The surface this binder covers on LolA, the outer membrane lipoprotein carrier protein of Spirochaetales, is a largely hydrophobic stretch of strands, bordered by helices and loops that add polar groups. The binder is a 63-residue miniprotein with two helices. Every structure and outcome here is computed, and none comes from a measurement.

Target sequence: MTFILLLLLAGLYTVAAQETAEKYFDRISEYYGSVNDYEGDLVISRGDLEQKARVSYKNPNMLRLDFTSPEGQVLVVNNEKLELYLPVYRVSFIQPIGNHSDTALANMANAQGLKLMKQNYSIGYVSGPAPVPLESGSEEIVTKLKLHWRSSSEGFRELTMSIGDNNLIRRIEGLTTGMEKIDFDFINLEINKGIPDARFDYKSPPEGNTIENFLFEPES

Starting binder: MIVFLSLIKIFFQLKDLLDKIREDFKKNGKDPNDVSAIIKELEKKFGDLKKDFEKFLKYSAKE

Structure prediction before any mutation:
Amino acid sequence: MTFILLLLLAGLYTVAAQETAEKYFDRISEYYGSVNDYEGDLVISRGDLEQKARVSYKNPNMLRLDFTSPEGQVLVVNNEKLELYLPVYRVSFIQPIGNHSDTALANMANAQGLKLMKQNYSIGYVSGPAPVPLESGSEEIVTKLKLHWRSSSEGFRELTMSIGDNNLIRRIEGLTTGMEKIDFDFINLEINKGIPDARFDYKSPPEGNTIENFLFEPES
Amino acid sequence: MIVFLSLIKIFFQLKDLLDKIREDFKKNGKDPNDVSAIIKELEKKFGDLKKDFEKFLKYSAKE
Repeated sequence: MTFILLLLLAGLYTVAAQETAEKYFDRISEYYGSVNDYEGDLVISRGDLEQKARVSYKNPNMLRLDFTSPEGQVLVVNNEKLELYLPVYRVSFIQPIGNHSDTALANMANAQGLKLMKQNYSIGYVSGPAPVPLESGSEEIVTKLKLHWRSSSEGFRELTMSIGDNNLIRRIEGLTTGMEKIDFDFINLEINKGIPDARFDYKSPPEGNTIENFLFEPES
Repeated sequence: MIVFLSLIKIFFQLKDLLDKIREDFKKNGKDPNDVSAIIKELEKKFGDLKKDFEKFLKYSAKE
């Protein structure tokens, strides 16, 4: 009698501990709702190329990447503009954001942006819900999700998302529509530091070339 | 998050176009360090970049 009851309790515990990938993703998305800002290191890998940056984000739409490799490269998004400076070409690409783009760039890296991913991607576990090492030999433990595009209109066909036990995205491995791999590593993120808006002010060197409206035309 | 990833993808496409134009300058006996000329060639290709960004706008601006 007692042994049979213990086996039944163990079975109930096992069933109750399982969480679907979609429900897990929902919890992570909800957690990002408590993240007003974050700062840390970002490593972007594409083929043999690796770029390294300091990343700063502030909800809903402020982003800054200060690249240390390549040095002097900057991406900034604020309420006035999106600007990309490429020092190798001494060129600034500036997209005024005004009335046209506020909605388009909203929720770039926040909870609503994660909810939009769920609408456009199916979500499953790579090998189940149990945490695994980030990679062979790593002491970092993550939960791995596989996302597949629902339609060919998405920019990435597949994403593998590694989420740390701190509920922050640690790695995203992307496969583009052109079958190119682009990997994103978010390292040592610190959240809710109270990053001031001025952190997202940037002006490229004045002697460089400037190209405006490279993404869209202003509304008439 | 997908908006962030797509933005980075677009920036790589932009850099790839610049690098390709510079290589074409080298092959055709043009100055591969003439940045102004390289940028002028890139501007002719902005239509394709804007199409990619329009997809990104639809994704992020769902009403």

Each trial makes its substitutions in the parent, the best binder so far.

## Trial 1

Q: What comes of changing Ile39 to Val in helix 2 and Glu63 to Gln at the C-terminus?

A: Predicted binding is stronger, and both substitutions enter the parent. The smaller valine keeps target Val91 and Ile211 but leaves Asn209. Glu63 has no steady partner, whereas neutral Gln63 hydrogen-bonds to target Gln112. Neither substitution can be credited alone.

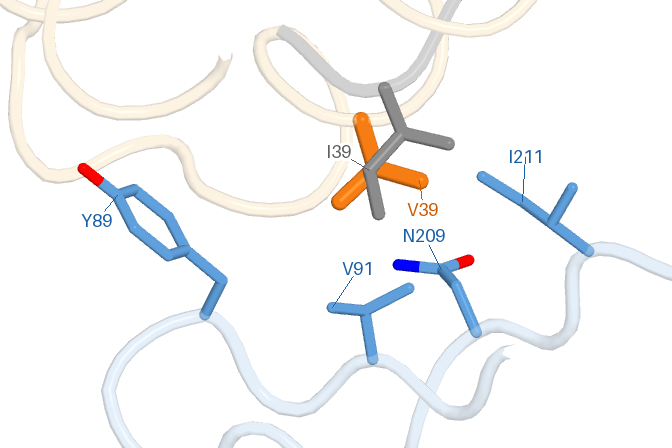
Ile39 to Val near target Val91, Asn209 and Ile211, with the old side chain gray, the new orange and target residues blue. Each close-up shows one of several predicted models, with close polar atoms joined by dashes; the text follows the consensus of the predictions, so the two can differ.

## Trial 2

Q: How does Lys9 to Met, in helix 1, fare?

A: It scores about level with the parent, which stays. Methionine keeps target Phe156 and Thr176 and trades Gly155 for Ile182. Lysine's long hydrocarbon stem may already supply similar packing.

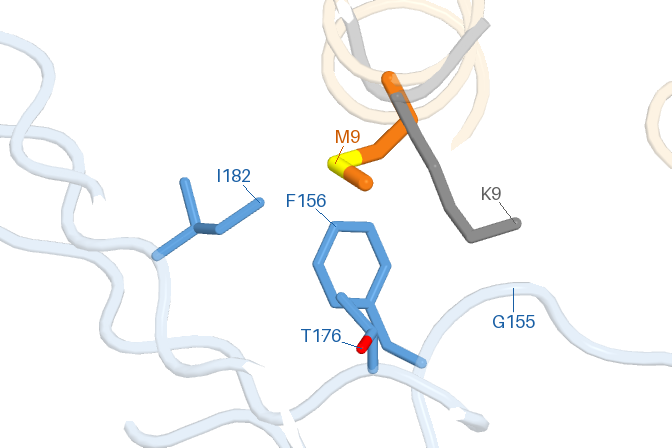
Lys9 to Met beside target Phe156, Thr176 and Ile182.

## Trial 3

Q: What about Leu5 to Met, a turn earlier?

A: Predicted binding is much the same, so leucine remains. Both touch target Phe156, Ile172 and Phe184, though methionine loses Leu159. This hydrophobic patch seems to accept either shape.

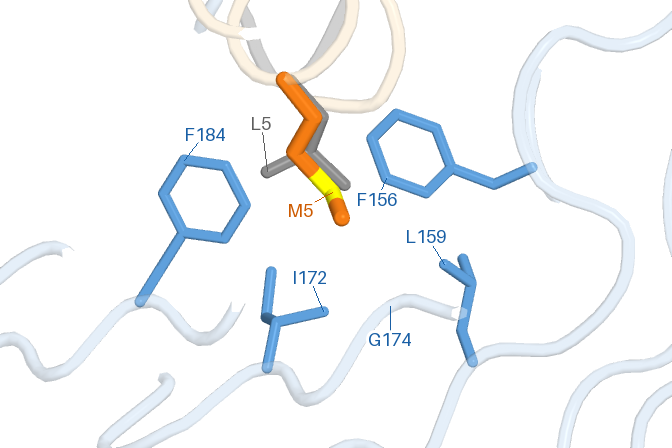
Leu5 to Met among target Phe156, Leu159, Ile172 and Phe184.

## Trial 4

Q: What follows from Arg22 to Lys in helix 1 with Val35 to His in helix 2?

A: The pair scores on a par with the parent and is dropped. Both positions still lie against target Tyr89. Lysine lacks arginine's hydrogen bond to it, while binder Asp19 gains packing there, possibly compensating.

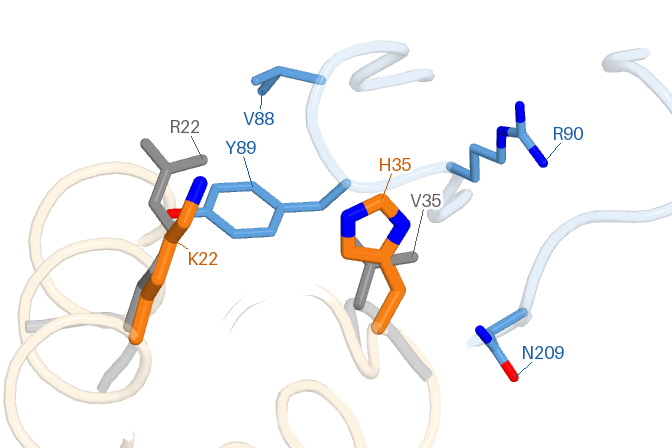
Arg22 to Lys and Val35 to His around target Tyr89.

## Trial 5

Q: And Val35 to His alone?

A: It is expected to bind about equally, and valine stays. Histidine retains target Tyr89 and adds a hydrogen bond to the backbone of Val88. Such a bond may merely replace one with water.

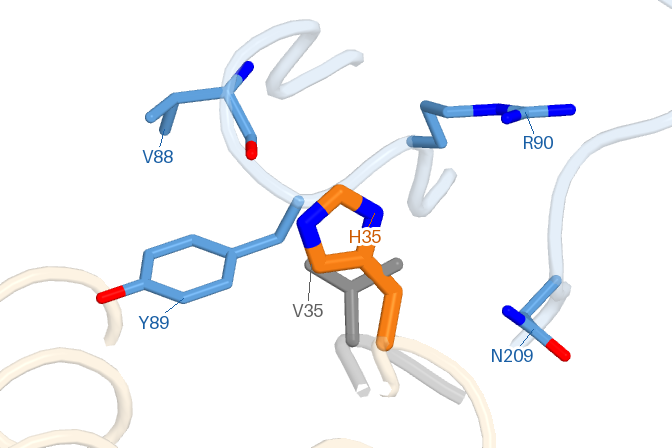
Val35 to His near target Val88 and Tyr89.

## Trial 6

Q: What does Ser60 to Gln do, late in helix 2?

A: It is predicted to stabilize the complex and is carried forward. Serine rests against target Ala104, while the longer glutamine hydrogen-bonds to Glu154. Elsewhere, binder Ile2 gains target Phe156 and binder Tyr59 gains target Ser153, though other contacts lapse. The benefit could reflect this wider adjustment rather than the bond itself.

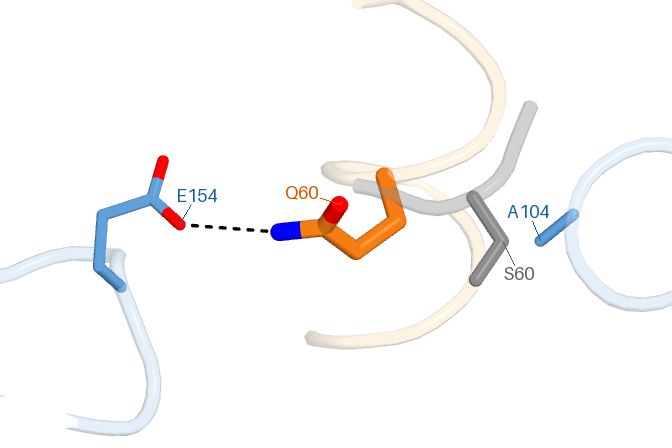
Ser60 to Gln with target Ala104 and Glu154.

## Trial 7

Q: How do Phe12 to Ser and Asp19 to Arg, both in helix 1, compare with the parent?

A: Together they score about the same, and neither is kept. Serine retains target Arg46 but loses Ile44 and Ile182. Arg19 gives up aspartate's hydrogen bonds to target Tyr89 and brings positive charge near Arg46. New hydrogen bonds from binder Lys15 to target Gln51 and Gln73 may offset these apparent costs.

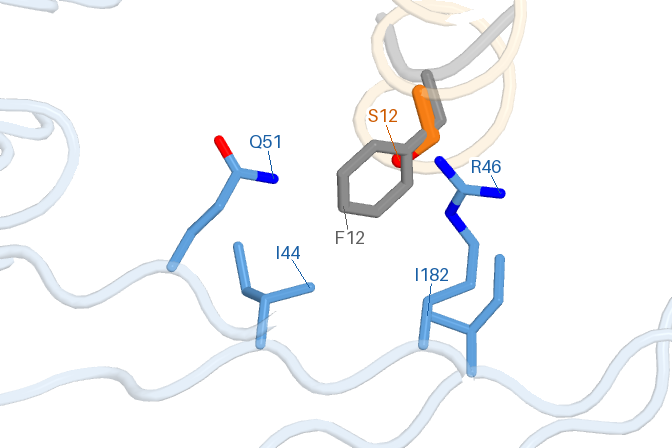
Phe12 to Ser beside target Ile44, Arg46 and Ile182.

## Trial 8

Q: What is the effect of Leu5 to Phe in helix 1?

A: Predicted binding holds steady, and the parent stands. The ring keeps target Phe156, Ile172 and Phe184 and exchanges Leu159 for Phe186. Extra bulk appears to redistribute the packing without improving it.

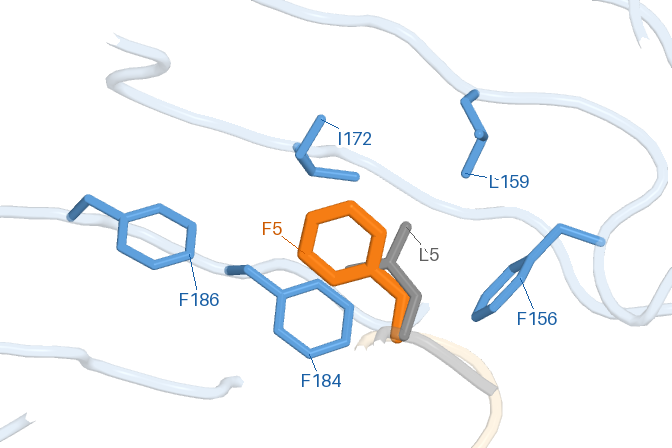
Leu5 to Phe among target Phe156, Leu159, Phe184 and Phe186.

## Trial 9

Q: Where does Ile10 to Tyr, in helix 1, rank?

A: It scores above the parent and replaces it. Isoleucine touches target Leu215; tyrosine keeps that contact, packs against Phe214 and hydrogen-bonds to its backbone. A ring tipped with a hydroxyl plausibly suits a loop offering both hydrophobic side chains and an accessible backbone.

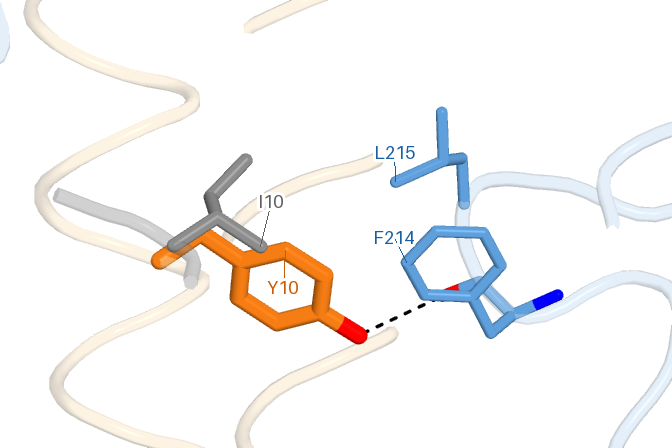
Ile10 to Tyr beside target Phe214 and Leu215.

## Trial 10

Q: What happens with Tyr59 to Lys in helix 2?

A: The complex is predicted to be about as stable, so tyrosine stays. Tyrosine lies against target Ser153 and Glu154, hydrogen-bonding to the latter. Lysine instead hydrogen-bonds to Ser151 and Ser153 and forms a salt bridge with Glu154, apparently an even trade.

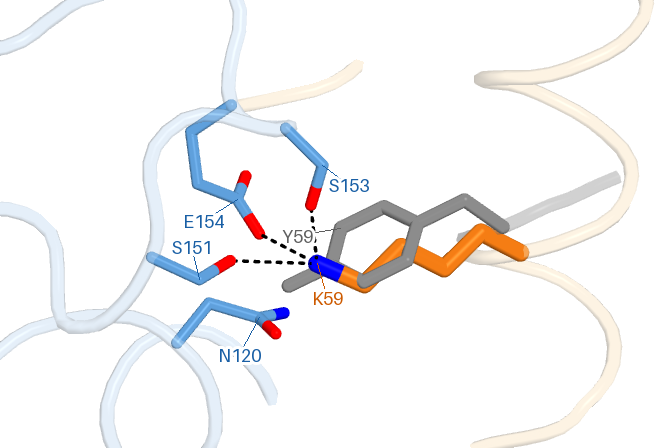
Tyr59 to Lys near target Ser151, Ser153 and Glu154.

## Trial 11

Q: What if Phe11 to Asp in helix 1 accompanies Leu57 to Trp in helix 2?

A: The variant roughly ties with the parent and is set aside. Aspartate keeps target Leu84, loses Leu75 and Phe214, and hydrogen-bonds to Gln73. Tryptophan settles against target Ala104, Leu105 and Phe216, which leucine only grazes, and reaches Ser101. A gain at one position could mask a loss at the other.

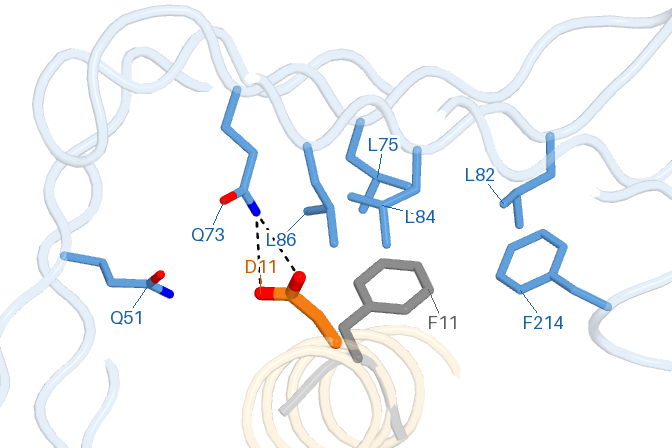
Phe11 to Asp among target Gln73, Leu75, Leu84 and Phe214.

## Trial 12

Q: How does Gln60 to Thr, in helix 2, turn out?

A: Predicted binding is similar, and glutamine is retained. Threonine drops the hydrogen bond to target Glu154 and touches Ala104, as serine does. That bond therefore seems dispensable, and the contacts do not explain why serine fares less well.

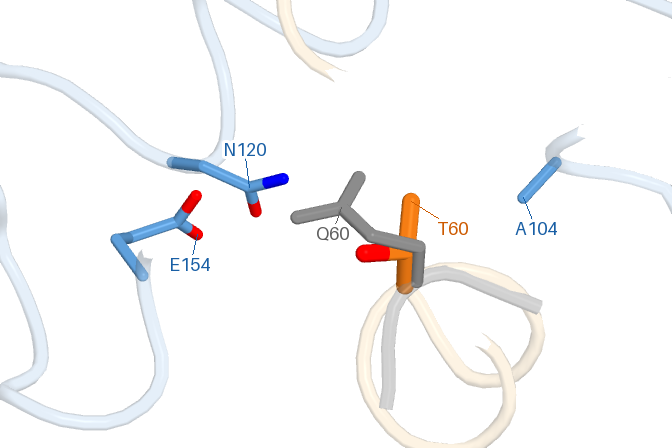
Gln60 to Thr with target Ala104 and Glu154.

## Trial 13

Q: And next door, Tyr59 to Ser?

A: It scores alongside the parent, which is unchanged. Tyrosine's contacts with target Ser153 and Glu154 vanish, and the short serine finds no lasting partner. This position probably contributes little.

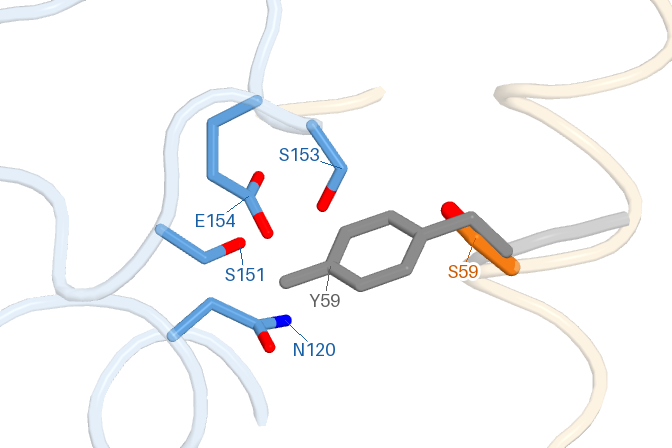
Tyr59 to Ser near target Ser153 and Glu154.

## Trial 14

Q: What results from Phe12 to Tyr in helix 1?

A: It is expected to be a comparable binder and is not adopted. The ring still meets target Ile44, Arg46, Gln51 and Ile182 but loses Leu49. The added hydroxyl makes no hydrogen bond to the target.

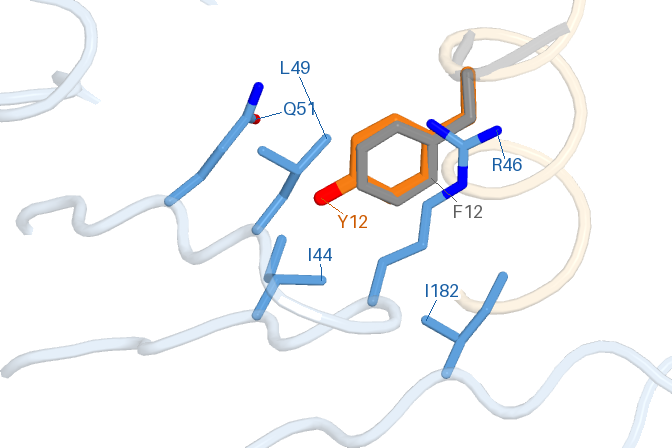
Phe12 to Tyr beside target Ile44, Arg46, Leu49 and Gln51.

## Trial 15

Q: How does helix 2 take Val35 to Pro?

A: Predicted binding hardly moves, so valine remains. Both residues contact target Tyr89 and Arg90. Proline often disrupts helices, but may be tolerated this near the start of one.

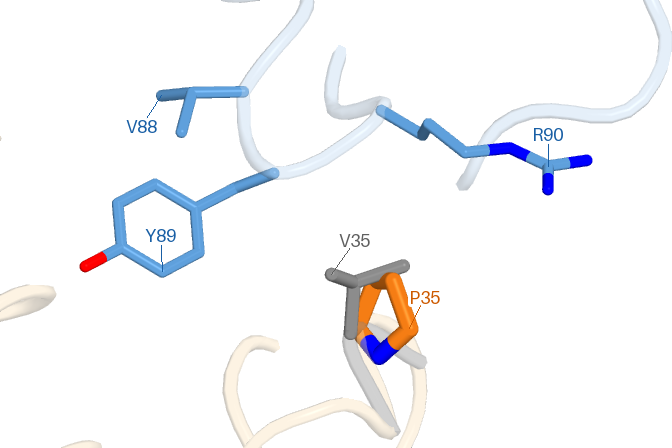
Val35 to Pro near target Tyr89 and Arg90.

## Trial 16

Q: What does Gln63 to Asn do at the C-terminus?

A: It scores about even, and the parent stays. Glutamine rests on target Asn120, while the shorter asparagine only brushes Leu116, Gln119 and Asn120. Close packing here seems unnecessary.

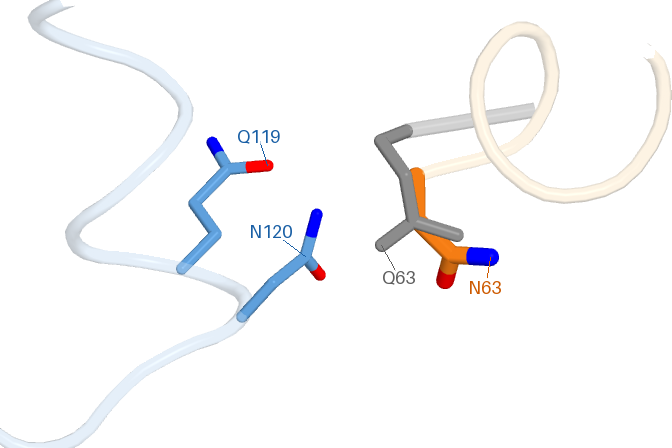
Gln63 to Asn beside target Gln119 and Asn120.

## Trial 17

Q: How does Phe12 to Trp, in helix 1, compare?

A: Predicted stability is about the same, and phenylalanine is kept. Tryptophan retains target Ile44, Arg46 and Gln51, adding Ser45 and a hydrogen bond to Gln51. Losing Leu49 and Ile182 may cancel those gains.

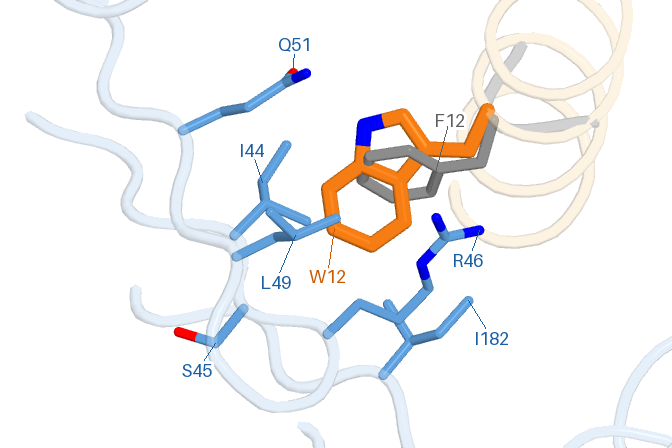
Phe12 to Trp among target Ile44, Ser45, Arg46 and Gln51.

## Trial 18

Q: What comes of Leu57 to Tyr in helix 2?

A: It scores close to the parent and is not carried forward. Tyrosine firms up leucine's glancing contacts with target Ala104, Leu105 and Phe216 and hydrogen-bonds to the backbone of Ser101. The contacts do not explain the lack of gain.

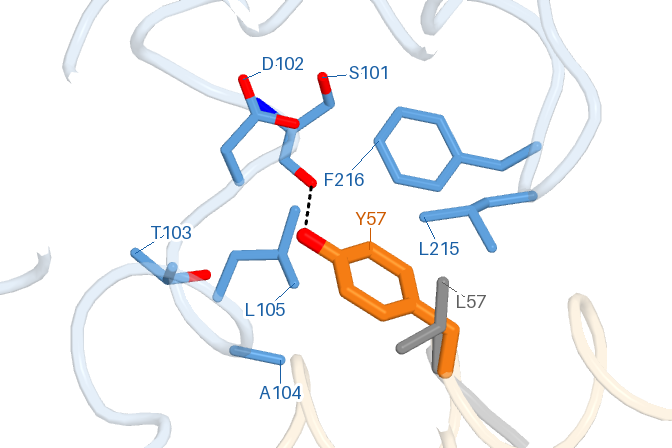
Leu57 to Tyr near target Ser101, Ala104, Leu105 and Phe216.

## What the predictions favor

The best design comes from trial 9 and carries Ile10 to Tyr, Ile39 to Val, Ser60 to Gln and Glu63 to Gln. It scores far above the start, with a confidently predicted interface.

Final binder: MIVFLSLIKYFFQLKDLLDKIREDFKKNGKDPNDVSAIVKELEKKFGDLKKDFEKFLKYQAKQ

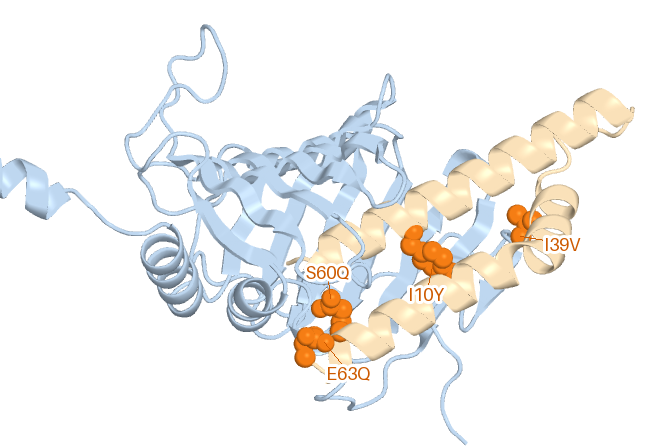
The final complex, with the target pale blue, the binder pale orange and side chains that differ from the start as orange spheres.

The predictions favor a hydrophobic helix 1, with binder Phe4, Leu5, Ile8, Phe11 and Phe12 against the target's strands. Binder Tyr10, Leu14, Phe46 and Lys50 gather around target Phe214, and tyrosine at position 10 offers the clearest lesson, combining aromatic packing with a hydrogen bond to the backbone. Binder Leu18, Asp19, Arg22 and Val35 surround target Tyr89. Salt bridges join binder Asp16 to target Arg46 and binder Lys50 to target Glu217, though neither is tested here.

Toward the C-terminus, the predictions favor glutamine or threonine over serine at binder position 60, and valine at 39 together with a neutral amide at 63. Position 5 accepts several hydrophobic side chains, position 12 several aromatic ones, and positions 35 and 59 varied chemistry. Avoid reverting the retained substitutions, and avoid counting on extra bulk or another hydrogen bond alone, since these often leave predicted binding where it is.